The target was a putative nucleic-acid-binding protein from Sphingomonas.

Target sequence: MRSVDTNVVLRLIVADDKAQVREVQTLLQNEVLHVSLTVLIEVEWVLRSAYGWRRERTAEVLTVLTDLDGLDVEEAAMVRWAAGRLAEGADFADMIHLVAARHMSGFVTFDRSLARGAGEDAPLPVETLGVS

Starting nanobody, numbered sequentially along the chain: QVQLQESGGGLVQAGGSLRLSCAASGSVSRFVTWTWYRQAPGKQREWVATMSVVGIPYYASSVEGRFTLSRDNAKNTVYLQMNSLKPEDTAVYYCNLLQGSDDYWGQGTQVTVSS

The predicted pose of the binder on its target:
């Protein structure tokens, strides 16, 4: 099973280069492709910053990626959770940081908005520093 | 092998609407890209709209806001809803399915918009 970069994933979403789309589709016909958490962070950022996508549309597509049989998305269930938080206003990269650390005893931050974005179903305890 | 069947073309007055369908049969992959092209007599074939693997539609600037591309995966079918039609939309519309390295084409369906 091979892992793919951000541009390979983008060809499944944004069909703006027919030759590259054809190559990615050919890979999927012959093998399952791994998608890492860090690639998903970059995918969200590119869709938002380069393509002007709204968070709801981006969250929907990130969820669709976790359900494609040809993709083995790292921590797919927790990525779906993170996509749900994105749709509700959270920063996607912050949620993926929690997913990546989910087996640790806690997550420490100075950012109150990170803890608020994670909500009650956060994958691990979140402590916000600097509160009196 | 994949076969495409286009339908829904016809004659319509300017300002009217038509809905084109393209149904795929045979060994259709889950990982396909659908594209509509059109070709007026004496002109080069023009890209109209594309549906990405994950179901996101994209449109040529000449049709954006007037045409809507949708997909029914259970039927292996895409639809092109064409609203506010203009005489310059008159063309043969072709459906293309990209499946890996293979391109499949329909026979085309004629759309004629009278003034």
């Amino acid at each position: 099973m091979r892992s793919v970069d951000t541009n390979v994933v983008l060809r499944l979403i944004v069909a703006d280069d027919k030759a590259q789309v054809r190559e990615v589709q050919t890979l999927l016909q012959n093998e399952v492709l791994h998608v890492s958490l860090t690639v998903l962070i970059e995918v969200e950022w590119v869709l938002r910053s380069a393509y002007g996508w709204r968070r709801e549309r981006t969250a929907e597509v990130l969820t669709v990626l976790t359900d494609l049989d040809g993709l083995d998305v790292e921590e797919a269930a927790m990525v779906r959770w993170a996509a749900g938080r994105l749709a509700e206003g959270a920063d996607f990269a912050d949620m993926i940081h929690l997913v990546a650390a989910r087996h640790m005893s806690g997550f420490v931050t100075f950012d109150r908005s990170l803890a608020r974005g994670a909500g009650e179903d956060a994958p691990l305890p979140v402590e916000t520093l600097g509160v009196s | 092998q994949v076969q495409l069947q286009e339908s829904g073309g016809g004659l319509v007055q300017a300002g009217g609407s038509l809905r084109l369908s393209c149904a795929a049969s045979g060994s259709v992959s889950r990982f396909v890209t659908w594209t509509w092209y059109r070709q007026a007599p004496g002109k080069q074939r023009e890209w109209v709209a594309t549906m990405s693997v994950v179901g996101i539609p994209y449109y040529a600037s000449s049709v954006e806001g007037r045409f809507t591309l949708s997909r029914d995966n259970a039927k292996n079918t895409v639809y092109l809803q064409m609203n506010s039609l203009k005489p310059e939309d008159t063309a043969v519309y072709y459906c293309n399915l990209l499946q890996g390295s293979d391109d499949y084409w329909g026979q085309g369906t004629q759309v004629t918009v009278s003034s």

All structures and binding outcomes described here came from computation rather than experiment.

Consider P to W at position 57 and S to Y at position 101, which together tended to worsen predicted binding. The binder's W57 made a backbone hydrogen bond to the target's R57, which proline had only grazed. Y101 traded a backbone hydrogen bond to target T26 for a hydrogen bond to E23 and packing against both residues. However, binder V54 lost its backbone pairing with target L12, which may have outweighed these gains. The starting nanobody remained the working design.

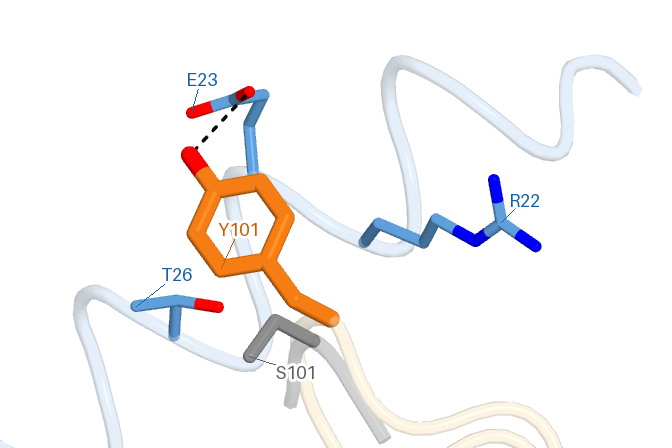
S to Y at position 101 near target R22, E23 and T26, with the old side chain gray, the new one orange and target residues blue. The close-ups each come from a single predicted structure, whose polar contacts are dashed; only those that persist from model to model count as bonds in the text.

Following S to D at position 52 in CDR2, the binder was predicted to bind far more weakly, and no reliable pose emerged. Serine had lain against target I13 and hydrogen-bonded to its backbone. A larger, charged group was probably hard to accommodate so close to that backbone, and serine was retained.

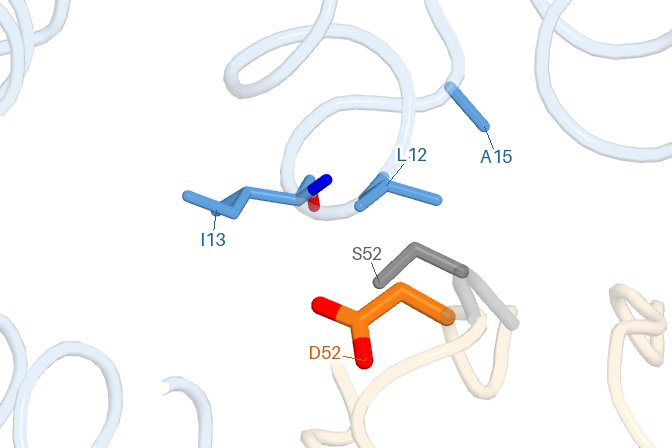
S to D at position 52 near target L12, I13 and A15.

On the next prediction, V to Y at position 54 with N to G at position 96 made binding much weaker. The complex could not be modelled with confidence. V54 had paired with the backbone of target L12 and nestled against L12, I13 and V64, while N96 had no consistent contact. Tyrosine may have been too bulky, or glycine may have loosened the base of CDR3. Neither was kept.

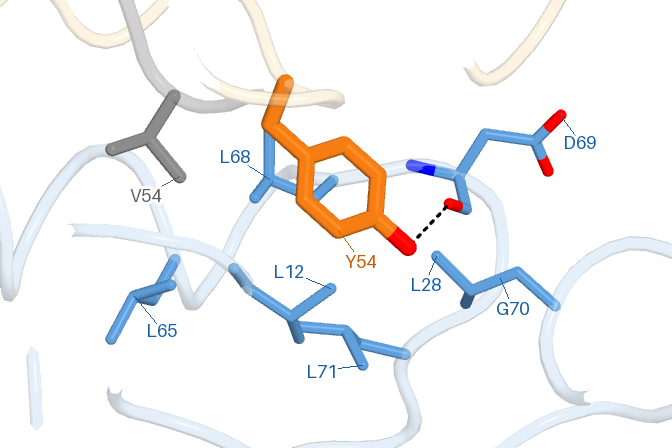
V to Y at position 54 near target L12, L28, L65 and L68.

I to D at position 56 combined with D to Y at position 103 greatly worsened predicted binding and left the pose uncertain. These mutations replaced the isoleucine resting on target W53 and V61 and the aspartate forming a salt bridge with target K18. Their effects could not be separated, and both were discarded.

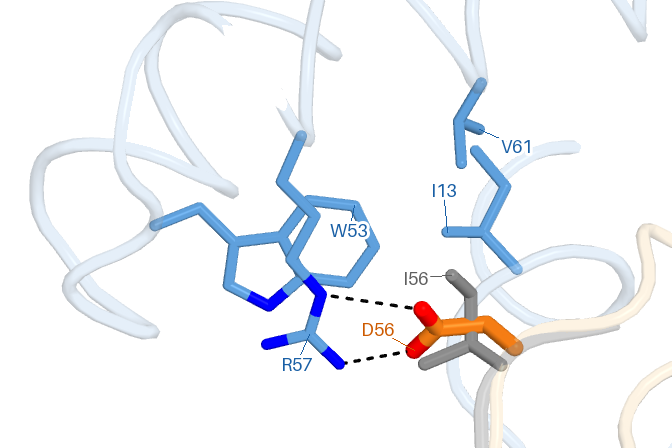
I to D at position 56 near target W53, R57 and V61.

With I to S at position 56 alone, the binder was expected to bind more strongly. Serine gave up the packing against target W53 and V61 and instead hydrogen-bonded to target R57, suggesting that a small polar group suited this partly charged surface. This became the working design.

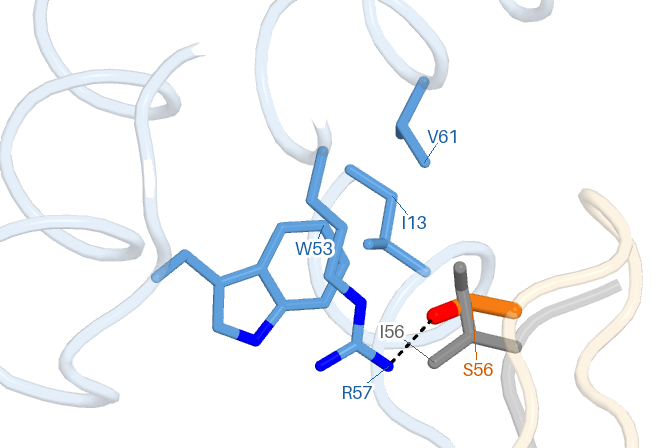
I to S at position 56 near target W53, R57 and V61.

As modelled, V to L at position 54 and Y to N at position 58 made binding essentially no different. L54 still contacted target L12 and I13 but reached L65 and L68 in place of V61 and V64. N58 hydrogen-bonded to the backbone of target V14 rather than I13, without tyrosine's packing on V14 and W53. Binder V53 lost its backbone pairing with target L12. The changes apparently balanced, and the working design stood.

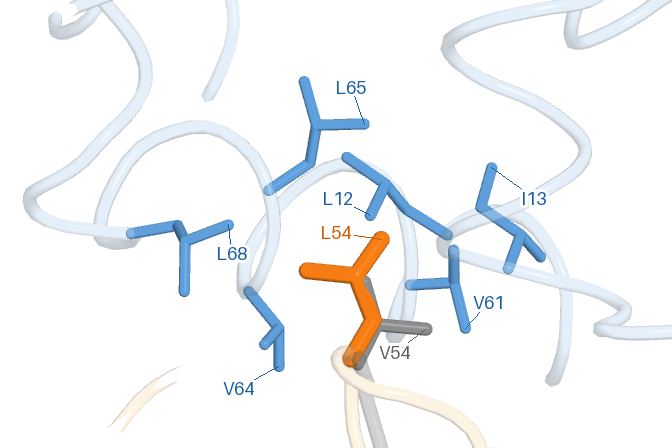
V to L at position 54 near target L12, V61, V64, L65 and L68.

Two CDR1 mutations, R to P at position 30 and T to H at position 33, tended to worsen predicted binding. Proline abolished the salt bridge to target D69. H33 exchanged threonine's hydrogen bonds to target Q25 for one to the R11 backbone, plus packing against L12, A15 and V21. These and other rearranged contacts seemingly did not make up for the losses, and the pair was dropped.

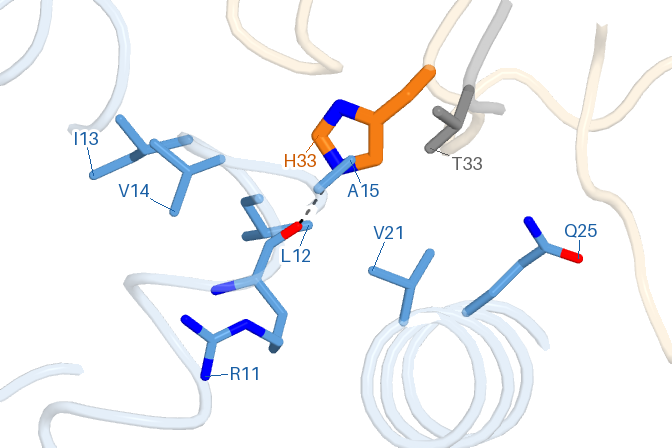
T to H at position 33 near target R11, L12, A15, V21 and Q25.

After V to K at position 53 and Y to D at position 58, predicted binding was far weaker, with no dependable pose. Binder V53 had paired with the backbone of target L12 and touched L12 and Q25, while Y58 had covered target V14 and W53. Charges were plausibly unwelcome on these largely nonpolar surfaces, and neither mutation was retained.

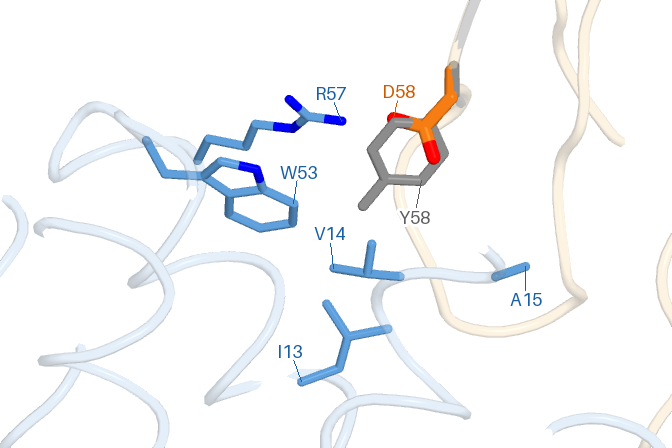
Y to D at position 58, overlaid on the earlier design's pose, near target I13, V14 and W53.

In the model, L to F at position 98 in CDR3 made binding much weaker. Phenylalanine kept the backbone hydrogen bond to target Q25 but lost leucine's packing against K18, V21 and R22. Binder S56 also lost its hydrogen bond to target R57, and binder D103 its salt bridge to K18. The rigid ring probably fitted poorly against this helix, so leucine stayed.

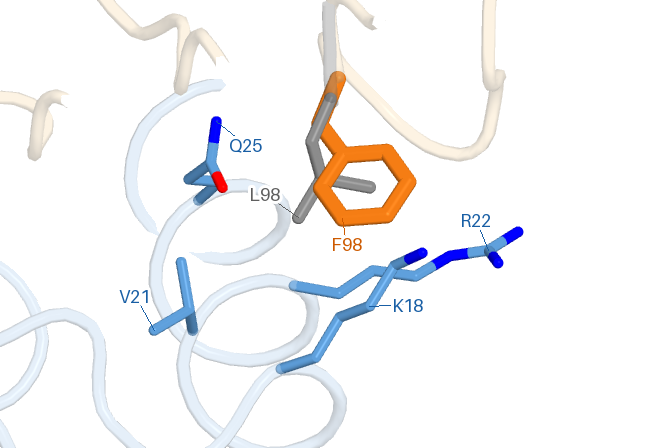
L to F at position 98 near target K18, V21, R22 and Q25.

Consider N to W at position 96, which sharply worsened predicted binding. Tryptophan lay against target K18, which asparagine had scarcely reached, but binder L98 lost its own contact with K18, and binder V54 lost contact with target V64. The added bulk may have displaced better contacts, and the mutation was rejected.

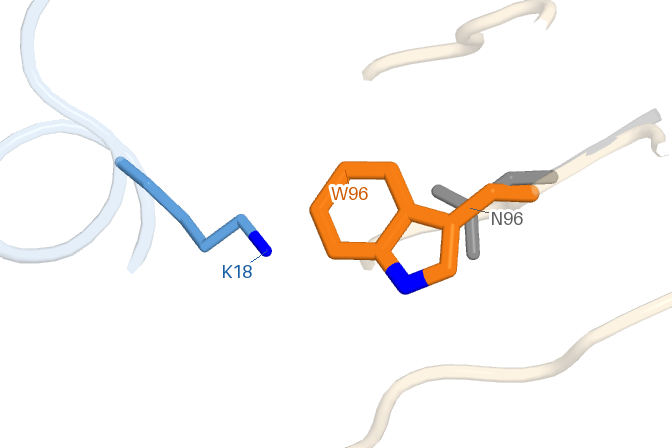
N to W at position 96 near target K18.

Following R to K at position 30 and Y to F at position 58, the binder was predicted to bind more strongly. K30 preserved the salt bridge to target D69. F58 lost the hydrogen bond to the target's I13 backbone but packed against I13, V14 and W53, a patch suited to a nonpolar ring. A backbone hydrogen bond to target Q25 appeared at binder G100 as one disappeared at T33. Although neither mutation could be credited alone, both entered the working design.

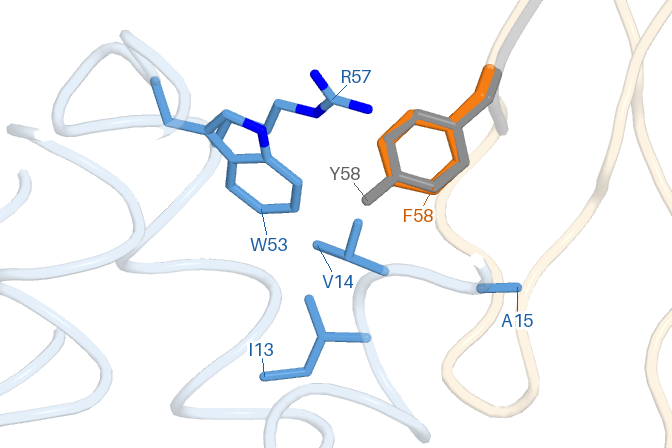
Y to F at position 58 near target I13, V14 and W53.

On this design's prediction, F to L at position 31 and S to E at position 56 made binding about the same. L31 kept contact with target L28 and L68 but lost a backbone hydrogen bond to Q25. E56 formed a salt bridge with target R57 and touched W53 and V61, while binder K30 lost its salt bridge to target D69. Gains and losses appeared to cancel, and the working design was unchanged.

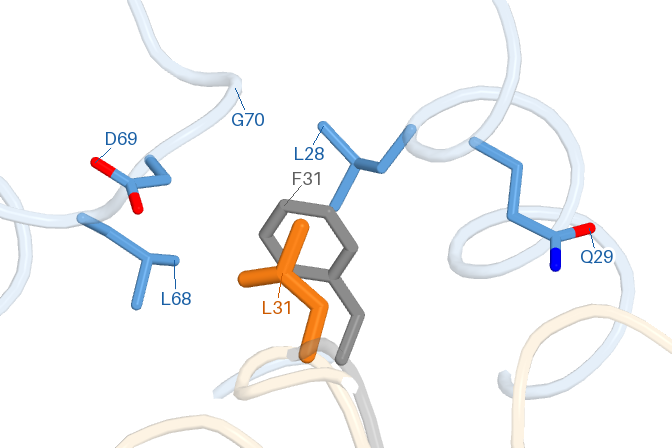
F to L at position 31 near target L28, L68, D69 and G70.

S to Q at position 29 together with G to L at position 100 greatly worsened predicted binding, and the binder could not be confidently placed. S29 had only brushed the target's Q29, whereas G100 had made a backbone hydrogen bond to target Q25. That bond may have needed glycine's small size or flexibility, although the mutation at 29 could also have contributed. Both were set aside.

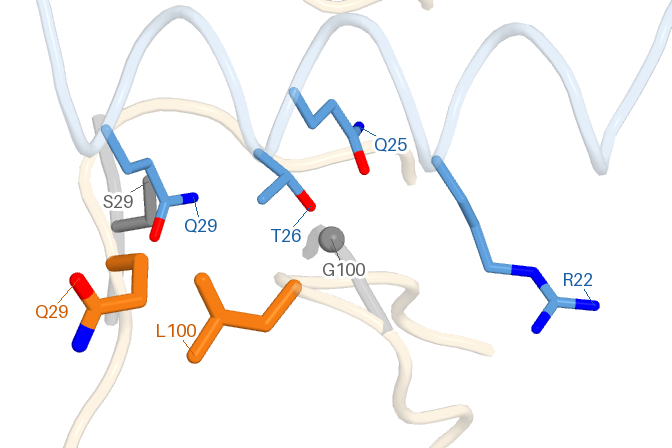
G to L at position 100 and S to Q at position 29 near target R22, Q25, T26 and Q29.

With L to M at position 98 and S to Y at position 101, the binder was expected to bind more strongly. Flexible methionine preserved leucine's contacts with target K18, V21, R22 and Q25. Y101 lay against target R22 and E23 and hydrogen-bonded to E23, where serine had offered little. Binder D103 lost its salt bridge to target K18 but paired with R22. Tyrosine at 101 had earlier accompanied a predicted loss, so its value may have depended on the other mutations. Both changes joined the working design.

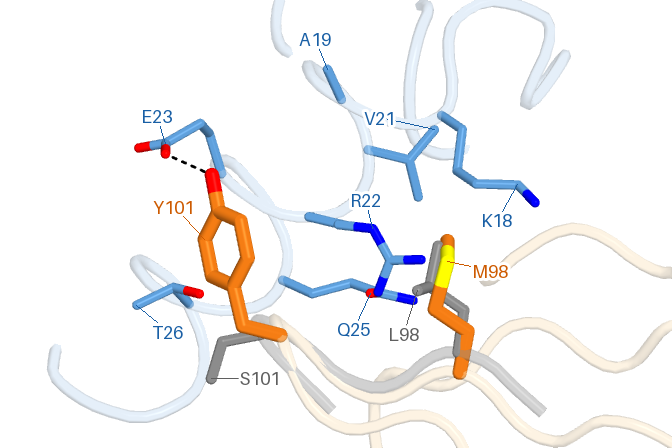
L to M at position 98 and S to Y at position 101 near target K18, V21, R22 and E23.

As computed, S to I at position 52 and Y to L at position 101 made binding far weaker, yielding no trustworthy pose. Neither new side chain could reproduce the hydrogen bonds from S52 to the target's L12 and I13 backbone or from Y101 to target E23. Together with the aspartate result, this suggested that position 52 needed a small, neutral hydrogen-bonding group. Neither mutation was kept.

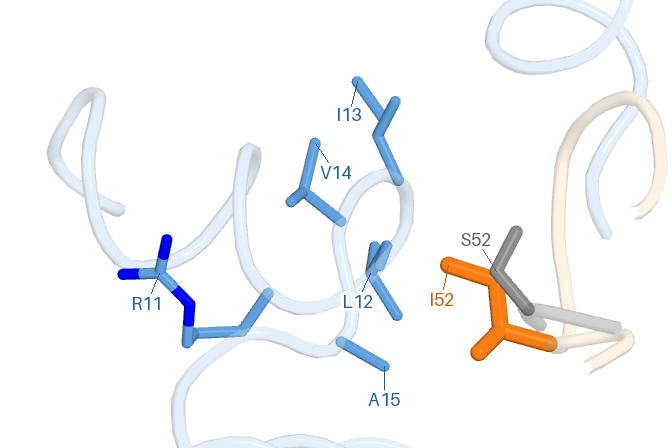
S to I at position 52 near target L12, I13 and V14.

The best design therefore carried K30, S56, F58, M98 and Y101. It had a confidently modelled interface and was predicted to bind far better than the starting nanobody.

Final sequence: QVQLQESGGGLVQAGGSLRLSCAASGSVSKFVTWTWYRQAPGKQREWVATMSVVGSPFYASSVEGRFTLSRDNAKNTVYLQMNSLKPEDTAVYYCNLMQGYDDYWGQGTQVTVSS

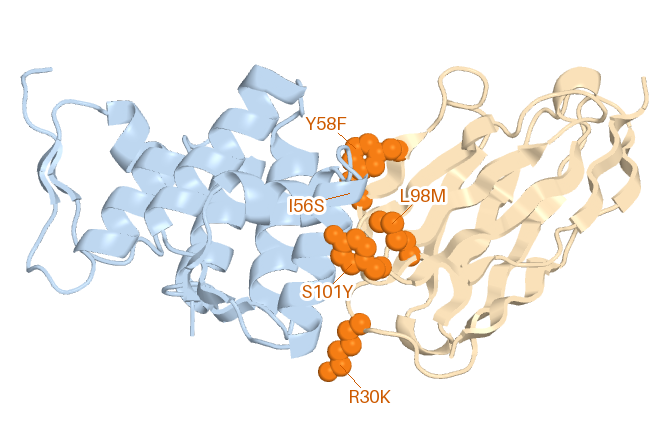
The final complex, with the target pale blue, the binder pale orange and side chains differing from the start as orange spheres.

Overall, the predictions favored a CDR2 held against target L12 and I13 by serine at 52 and by aliphatic residues at 53 and 54 that paired with the L12 backbone. Beside these, they favored a small polar residue at 56 facing target R57 and a nonpolar ring at 58 over I13, V14 and W53. In CDR1, the preferred pattern was a positive charge at 30 for target D69, a hydrophobic residue at 31 for L28 and L68, and threonine at 33 for Q25. CDR3 met the target helix spanning K18 to Q25 best with a flexible nonpolar side chain at 98, glycine at 100, tyrosine at 101 and aspartate at 103.

The clearest things to avoid were aspartate at 52 and large aromatics at 96 or 98. Isoleucine at 52, charges at 53 and 58, tyrosine at 54, proline at 30 and leucine at 100 were also disfavored, though each was tested only alongside another mutation.